Researcher: The surface this binder covers lies on a chalcone isomerase-like protein from Polynucleobacter, where exposed hydrophobic side chains sit beside a charged stretch of loop.

The target sequence is MRKVFIRYCIILLIFSISWDRPLLANPIEPTHITELHLPNFSHSGHGTFTKFGFEIYQAHFYVDEVKAVKKYAIILNYSRKIEKEALLKATIEQLERLGYSSKKTDEWKNQLEKIYPNINKGDHLTAIFNPANGTTFVYGDKIIGNINNPEFAEAFFGIWLSPKTSAPELRSKLLVNNCPPLIFQTQACQ

The starting minibinder is MSDDDEEARERFMKPLLAFVRMMSDPEDVAEIIAAYAGYARAYRLALLLEYLDEVREKKARNA

Computed backbone of the complex, before any changes:
Amino acid sequence: MRKVFIRYCIILLIFSISWDRPLLANPIEPTHITELHLPNFSHSGHGTFTKFGFEIYQAHFYVDEVKAVKKYAIILNYSRKIEKEALLKATIEQLERLGYSSKKTDEWKNQLEKIYPNINKGDHLTAIFNPANGTTFVYGDKIIGNINNPEFAEAFFGIWLSPKTSAPELRSKLLVNNCPPLIFQTQACQ
Amino acid sequence: MSDDDEEARERFMKPLLAFVRMMSDPEDVAEIIAAYAGYARAYRLALLLEYLDEVREKKARNA
């Protein structure tokens, strides 16, 4: 049986991708957030997450030290309005894709449900890992919650930083100026 | 239409529908629908072409 459907879909997807509007050339770091919440962090990289050819957010990755990363943060600048229920569902699906059990993802879903906001276009959602106190969530410039669990931090940041991420091109753009945190390295970074 | 083609359609269309449902802004929904309206038409055309091939093969066997 022939795969005529796939052939025609590839042609249409190419056309859909080709009409993307011009990219803004400049990465815009959210200095109001970084000055308040990320003092002494350095910018590791930035990239755009797209789905079906549509921009969902721009991501910026920050680290406390270039070689021996202990603290790290990701800032998501959303391009779309997304209800917290949909944001939560997308997060849990990514964690399941990375291989985390439903027992763990259900537990983390319950915690994230109390933290996640509704997202408007242009909003920033920030996650900050510090080994002393876990993962702190910041919406705009305000702290909105914390999950003090090292396994959660590995899982959550693994969405972007795991070698098994669904977005390997985004991962490489986030890690331009530093080694990844040790738990996300595939090889010695030296 | 084959089982492989129908499975491939569901594998693409199901995630696309879930993506549309994620959007809260009607303008984003409309933008996605407009971008993929041609995909739905191309899928229907592919089914039609597959059917016509089956009819042509059936005529060749009966000739």
């Amino acid at each position: 049986m022939r795969k005529v459907f796939i052939r025609y879909c590839i042609i249409l997807l190419i056309f859909s991708i080709s009409w993307d509007r011009p990219l803004l050339a400049n990465p815009i770091e959210p200095t109001h957030i970084t000055e308040l919440h990320l003092p002494n962090f350095s910018h590791s990289g930035h990239g755009t997450f797209t789905k079906f050819g549509f921009e969902i957010y721009q991501a910026h990755f920050y680290v406390d030290e270039v070689k021996a990363v202990k603290k790290y943060a990701i800032i998501l600048n959303y391009s779309r309005k997304i209800e917290k229920e949909a944001l939560l569902k997308a997060t849990i699906e990514q964690l399941e894709r990375l291989g985390y059990s439903s027992k763990k993802t259900d537990e983390w879903k319950n915690q994230l449900e109390k933290i996640y906001p509704n997202i408007n276009k242009g909003d920033h959602l920030t996650a900050i890992f510090n080994p002393a106190n876990g993962t702190t969530f910041v919406y705009g410039d305000k702290i909105i919650g914390n999950i003090n669990n090292p396994e959660f931090a590995e899982a959550f940041f693994g969405i972007w930083l795991s070698p098994k991420t669904s977005a390997p091109e985004l991962r490489s753009k986030l890690l331009v100026n530093n080694c990844p945190p040790l738990i996300f390295q595939t090889q010695a970074c030296q | 239409m084959s089982d492989d083609d129908e499975e491939a359609r569901e594998r693409f269309m199901k995630p696309l529908l879930a993506f549309v449902r994620m959007m809260s802004d009607p303008e984003d929904v409309a933008e996605i629908i407009a971008a993929y309206a041609g995909y739905a038409r191309a899928y229907r055309l592919a089914l039609l072409l597959e059917y016509l091939d089956e009819v042509r093969e059936k005529k060749a066997r009966n000739a």

How do they meet?

Modeller: The structures are computed, as is every verdict on whether a mutation helps, harms or preserves binding; nothing is measured. The binder's first two helices cover target Lys51, Phe52, Phe54 and Ile56. The turn between those helices and the start of the second face target Arg80, Lys81, Glu83 and Lys121.

Researcher: What does Leu16Val do in the binder's first helix?

Modeller: It is predicted to destabilize the complex. Leu16 rests against target Phe52, whereas the valine variant has no reliable placement. Valine is shorter and less suited to helices, and either could matter.

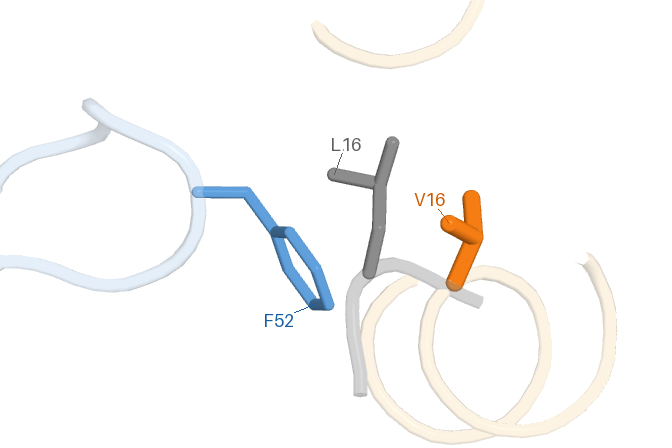
Leu16Val beside target Phe52, with the old side chain gray, the new one orange and target residues blue. Dashes in these pictures mark polar contacts in a single prediction; the text counts only contacts that most of the models share.

Researcher: And Asp5His+Phe12Tyr+Phe19Tyr+Ala46Gly?

Modeller: That variant underperforms badly in silico, and its position is uncertain. Binder Asp5 and Ala46 have no steady contacts, but Phe12 touches target Phe52, and Phe19 nestles among target Lys51, Phe52, Phe54 and Ile56. Hydroxyls may be costly to bury there, though no single mutation can be blamed.

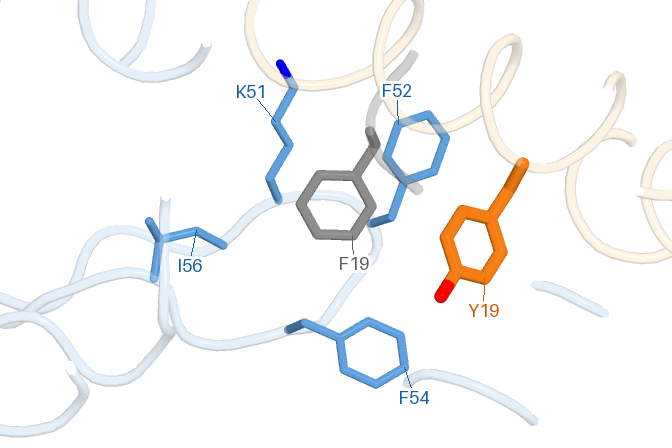
Phe19Tyr overlaid on the earlier pose, with target Lys51, Phe52, Phe54 and Ile56.

Researcher: What about Asp4Ser, near the binder's N-terminus?

Modeller: It is predicted to be neutral. The binder shifts, but neither residue holds onto the target. The starting design remains the running best.

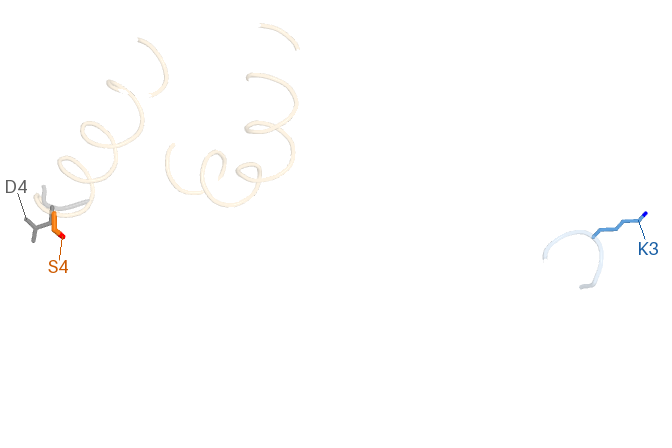
Asp4Ser with target Lys3.

Researcher: How does Phe19Leu fare?

Modeller: Predicted affinity is much lower, and no convincing complex emerges. Leucine is still hydrophobic, but probably cannot fill the space between target Lys51, Phe52, Phe54 and Ile56 as a flat ring does.

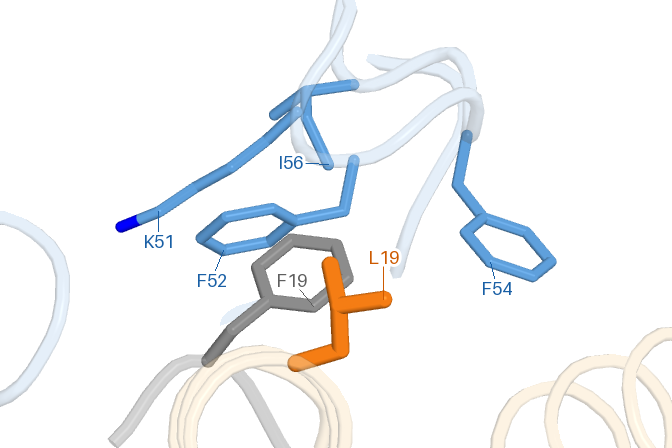
Phe19Leu among target Lys51, Phe52, Phe54 and Ile56.

Researcher: What happens with Pro15Asp?

Modeller: It is predicted to stabilize the complex and becomes the running best. Both residues touch target Phe52, and the binder repositions. Aspartate is no natural partner for a ring, so the gain may come from restoring the backbone hydrogen bond that proline denies the first helix.

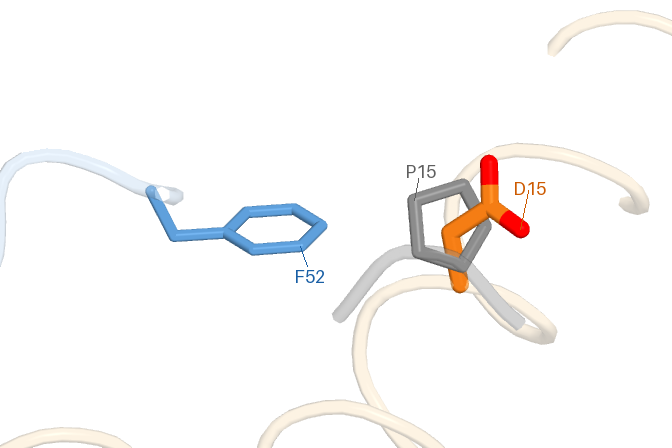
Pro15Asp and target Phe52, with the old binder overlaid on the new pose.

Researcher: And Ala18Asp on top of that?

Modeller: Predicted affinity is about the same, so it is not kept. Alanine has no steady partner, and aspartate only grazes target Lys89 as the pose moves. The charges are complementary, but perhaps too loosely paired to count.

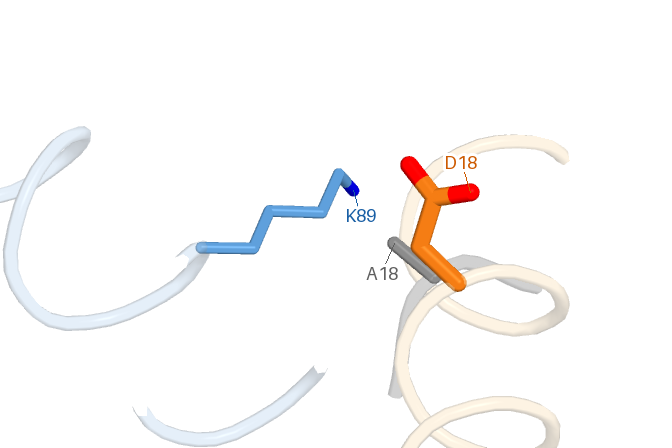
Ala18Asp with target Lys89.

Researcher: What of Phe12Ile?

Modeller: The variant underperforms in silico. Binder Phe12 lies against target Phe52, while with isoleucine the docking is uncertain. A branched aliphatic group seems a poor replacement for ring-to-ring contact.

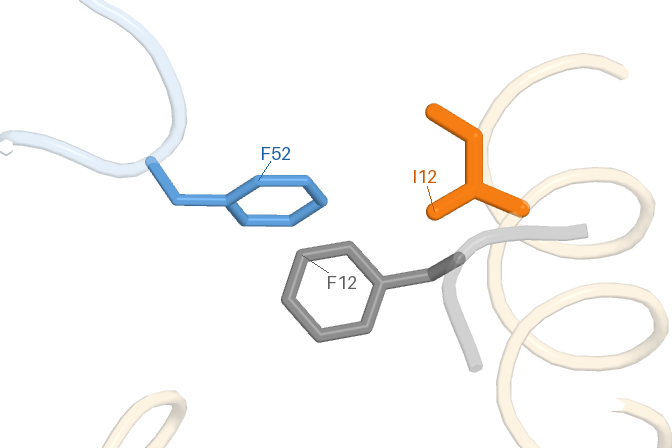
Phe12Ile overlaid on the earlier pose, beside target Phe52.

Researcher: Take Phe19Met+Asp28Asn+Ala35Gln+Tyr36Met.

Modeller: The set is predicted to be strongly deleterious, leaving no dependable pose. It removes the ring at binder position 19 and the charge with which Asp28 bridges to target Arg80 and Lys121. It also enlarges Ala35, which sits against target Phe54, and replaces Tyr36, which touches target Phe52 and hydrogen-bonds to its backbone. These effects cannot be separated.

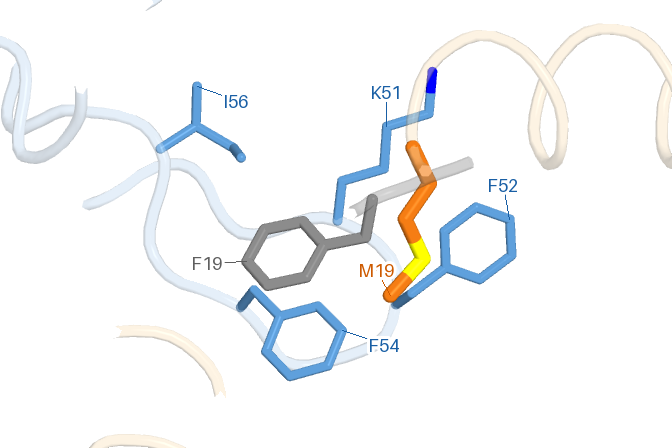
Phe19Met among target Lys51, Phe52, Phe54 and Ile56.

Researcher: What does Asp28Val do by itself?

Modeller: It is predicted to destabilize the complex severely, and the binder has no trustworthy placement. Valine cannot form salt bridges with target Arg80 and Lys121, which suggests that this basic spot needs a negative partner on the second helix.

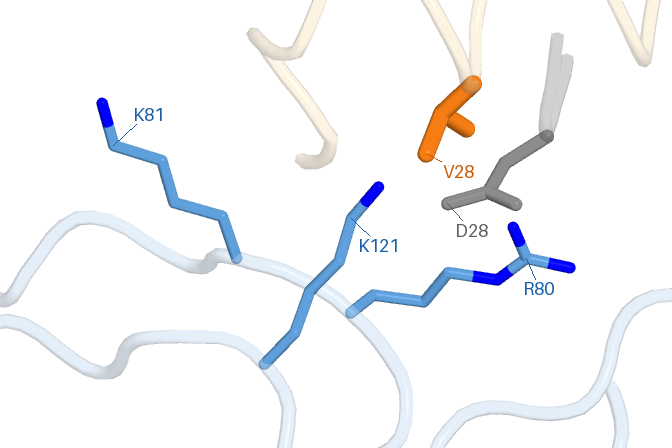
Asp28Val with target Arg80, Lys81 and Lys121.

Researcher: How about Asp4Thr+Ala34Gly+Gly38Pro?

Modeller: This variant outperforms in silico and is the new running best. None of these positions steadily contacts the target, before or after. The pose changes, and binder Asp15 leaves target Phe52. Glycine and proline might reshape the second helix, but the contacts do not explain the gain.

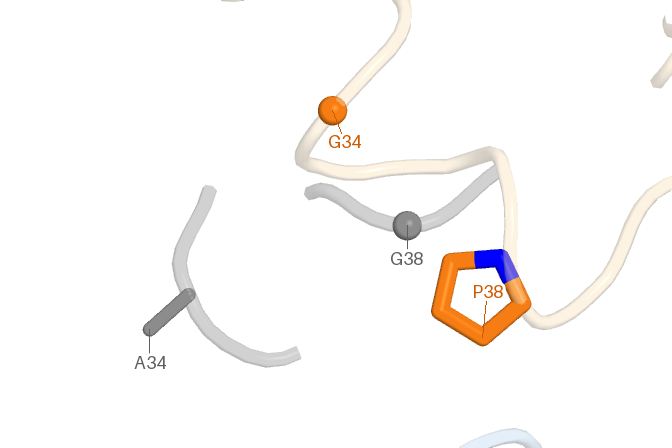
Gly38Pro and Ala34Gly, with the old binder overlaid on the new pose and no target residue close enough to draw.

Researcher: And Ala8Arg+Lys14Ala+Ala18Asp+Leu48Met?

Modeller: Predicted affinity is higher, and the whole set is carried forward. Of the mutated residues only Asp18 reaches the target, brushing Lys89, while binder Ser24 stops packing against target Glu83. Ala18Asp alone was predicted to be neutral in an earlier background, so it cannot be given the credit, and the cause is unclear.

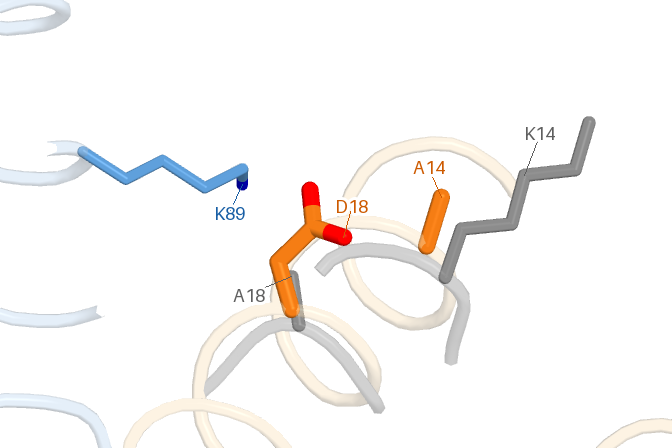
Ala18Asp and Lys14Ala, with target Lys89.

Researcher: What comes of Phe19Trp?

Modeller: It underperforms by a wide margin in silico. Tryptophan touches the same target residues as phenylalanine, Lys51, Phe52, Phe54 and Ile56, and binder Ser24 regains its packing on target Glu83. Keeping the partners is apparently not enough. With leucine also doing poorly, the site seems to select for shape and size.

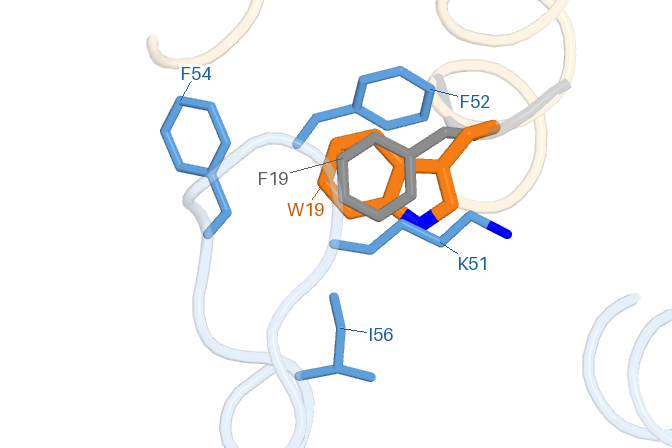
Phe19Trp among target Lys51, Phe52, Phe54 and Ile56.

Researcher: Consider Phe12Met+Phe19Asn+Glu31Phe.

Modeller: Predicted affinity falls sharply, and the arrangement becomes uncertain. The binder gives up both first-helix rings that meet target Phe52, along with Glu31, which leans on target Phe54 and pairs with target Arg80. Polar asparagine in the hydrophobic patch is a plausible cause, but it is not isolated here.

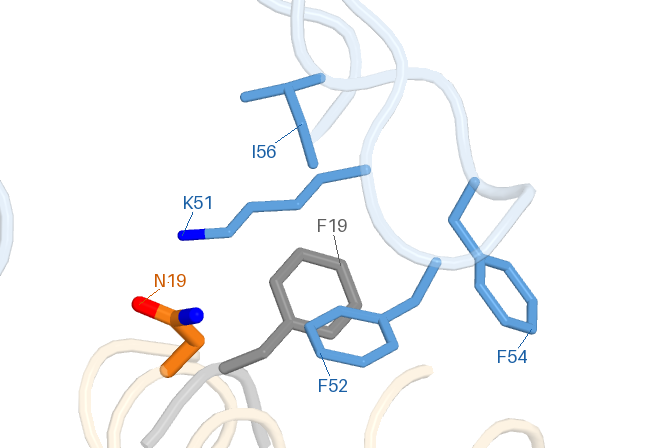
Phe19Asn overlaid on the earlier pose, with target Lys51, Phe52, Phe54 and Ile56.

Researcher: What about Met13Phe, in the first helix?

Modeller: It is predicted to be beneficial and joins the running best. Neither side chain makes steady contact with the target. The ring might firm up the binder's own packing, but that is conjecture.

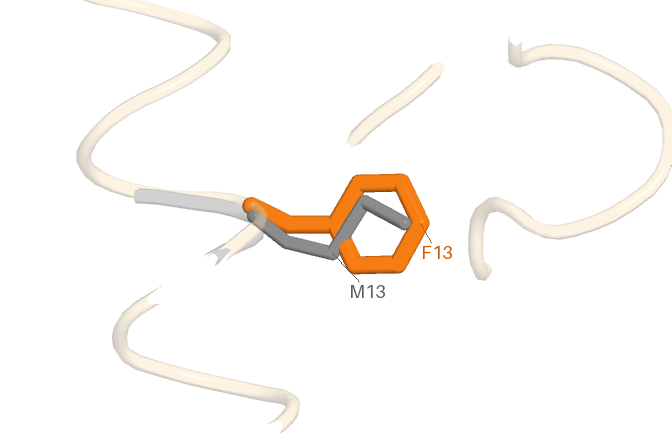
Met13Phe, with the old binder overlaid on the new pose and no target residue near enough to show.

Researcher: And Asp25Trp, in the turn?

Modeller: Predicted affinity is lower. Aspartate lies against target Lys121 and forms a salt bridge with it. Tryptophan rests on target Lys81 instead, and binder Asp28 loses its own bridge to that same Lys121. The new packing apparently does not repay the lost charge pairs.

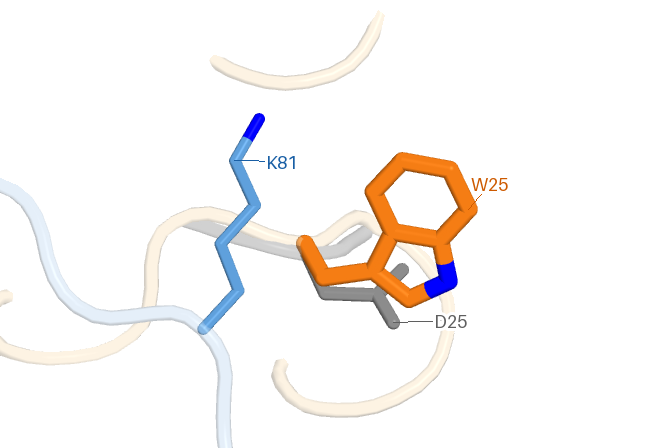
Asp25Trp and target Lys81, with the old binder overlaid on the new pose.

Researcher: How does Met22Gly+Asp28Glu+Glu31Asp+Ala35Val do?

Modeller: It is predicted to destabilize the complex greatly. In the running best, binder Met22 covers target Ile56 and Ile82, whereas glycine merely skims target Ala86. Glu28 keeps the bridge to target Arg80 but not Lys121, and positions 31 and 35 both lose target Phe54.

The turn loosens too: binder Met23 leaves target Arg80, Ser24 loses its backbone hydrogen bond to target Lys81, and Asp25 stops packing on target Lys121. Binder Asp18 gains a salt bridge with target Lys89, seemingly too little to compensate. The blame cannot be apportioned, but conserving charge does not guarantee the same contacts.

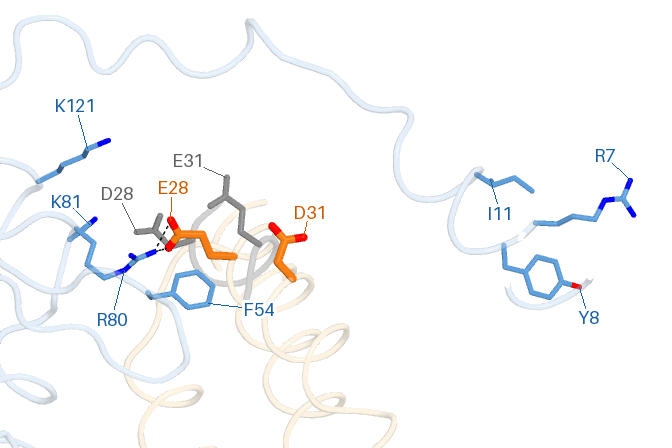
Asp28Glu and Glu31Asp, with target residues including Phe54, Arg80, Lys81 and Lys121.

Researcher: What does Glu27Asp do?

Modeller: It is predicted to be neutral and is not adopted. Neither acid, early in the second helix, engages the target steadily, which may be why length matters little.

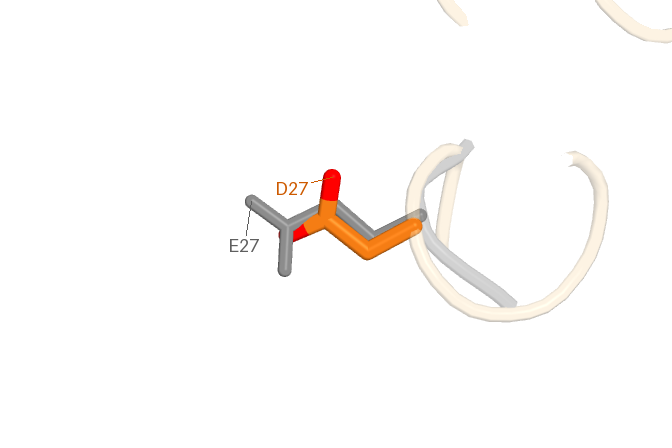
Glu27Asp, with no target residue close enough to draw.

Researcher: Which design comes out best overall?

Modeller: The one carrying Asp4Thr+Ala8Arg+Met13Phe+Lys14Ala+Pro15Asp+Ala18Asp+Ala34Gly+Gly38Pro+Leu48Met. Its predicted affinity is far higher than the starting design's, and its interface is modelled with confidence.

Its sequence is MSDTDEERRERFFADLLDFVRMMSDPEDVAEIIGAYAPYARAYRLALMLEYLDEVREKKARNA

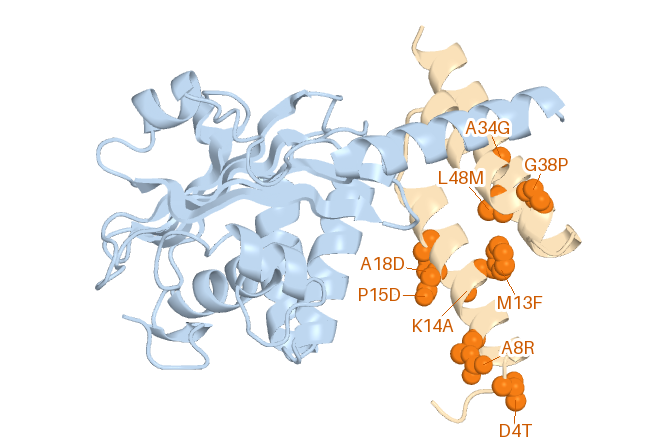
The whole final complex, with the target pale blue, the binder pale orange and side chains that differ from the start as orange spheres.

Researcher: So what does this target want from a binder?

Modeller: The predictions favor a closely fitted hydrophobic face over target Phe52, Phe54 and Ile56. On the binder, that means phenylalanine at 19 and 12, and leucine at 16. In the final model, binder Tyr36 also holds target Phe52, binder Glu31, Ile32 and Ala35 meet target Phe54, and binder Met22 covers target Ile56 and Ile82, though none of these was varied alone.

Beside that face, the predictions favor acids: binder Asp25 for target Lys121, and binder Asp28 for target Arg80 and Lys121. The final model adds support from binder Ser24's backbone bond to target Lys81 and binder Lys58's salt bridge to target Glu83.

They disfavor resizing binder Phe19, trimming Phe12 or Leu16, and making either aspartate hydrophobic. The predicted gains come from replacing the first helix's proline and from changing positions with little or no target contact, while those interface side chains stay intact.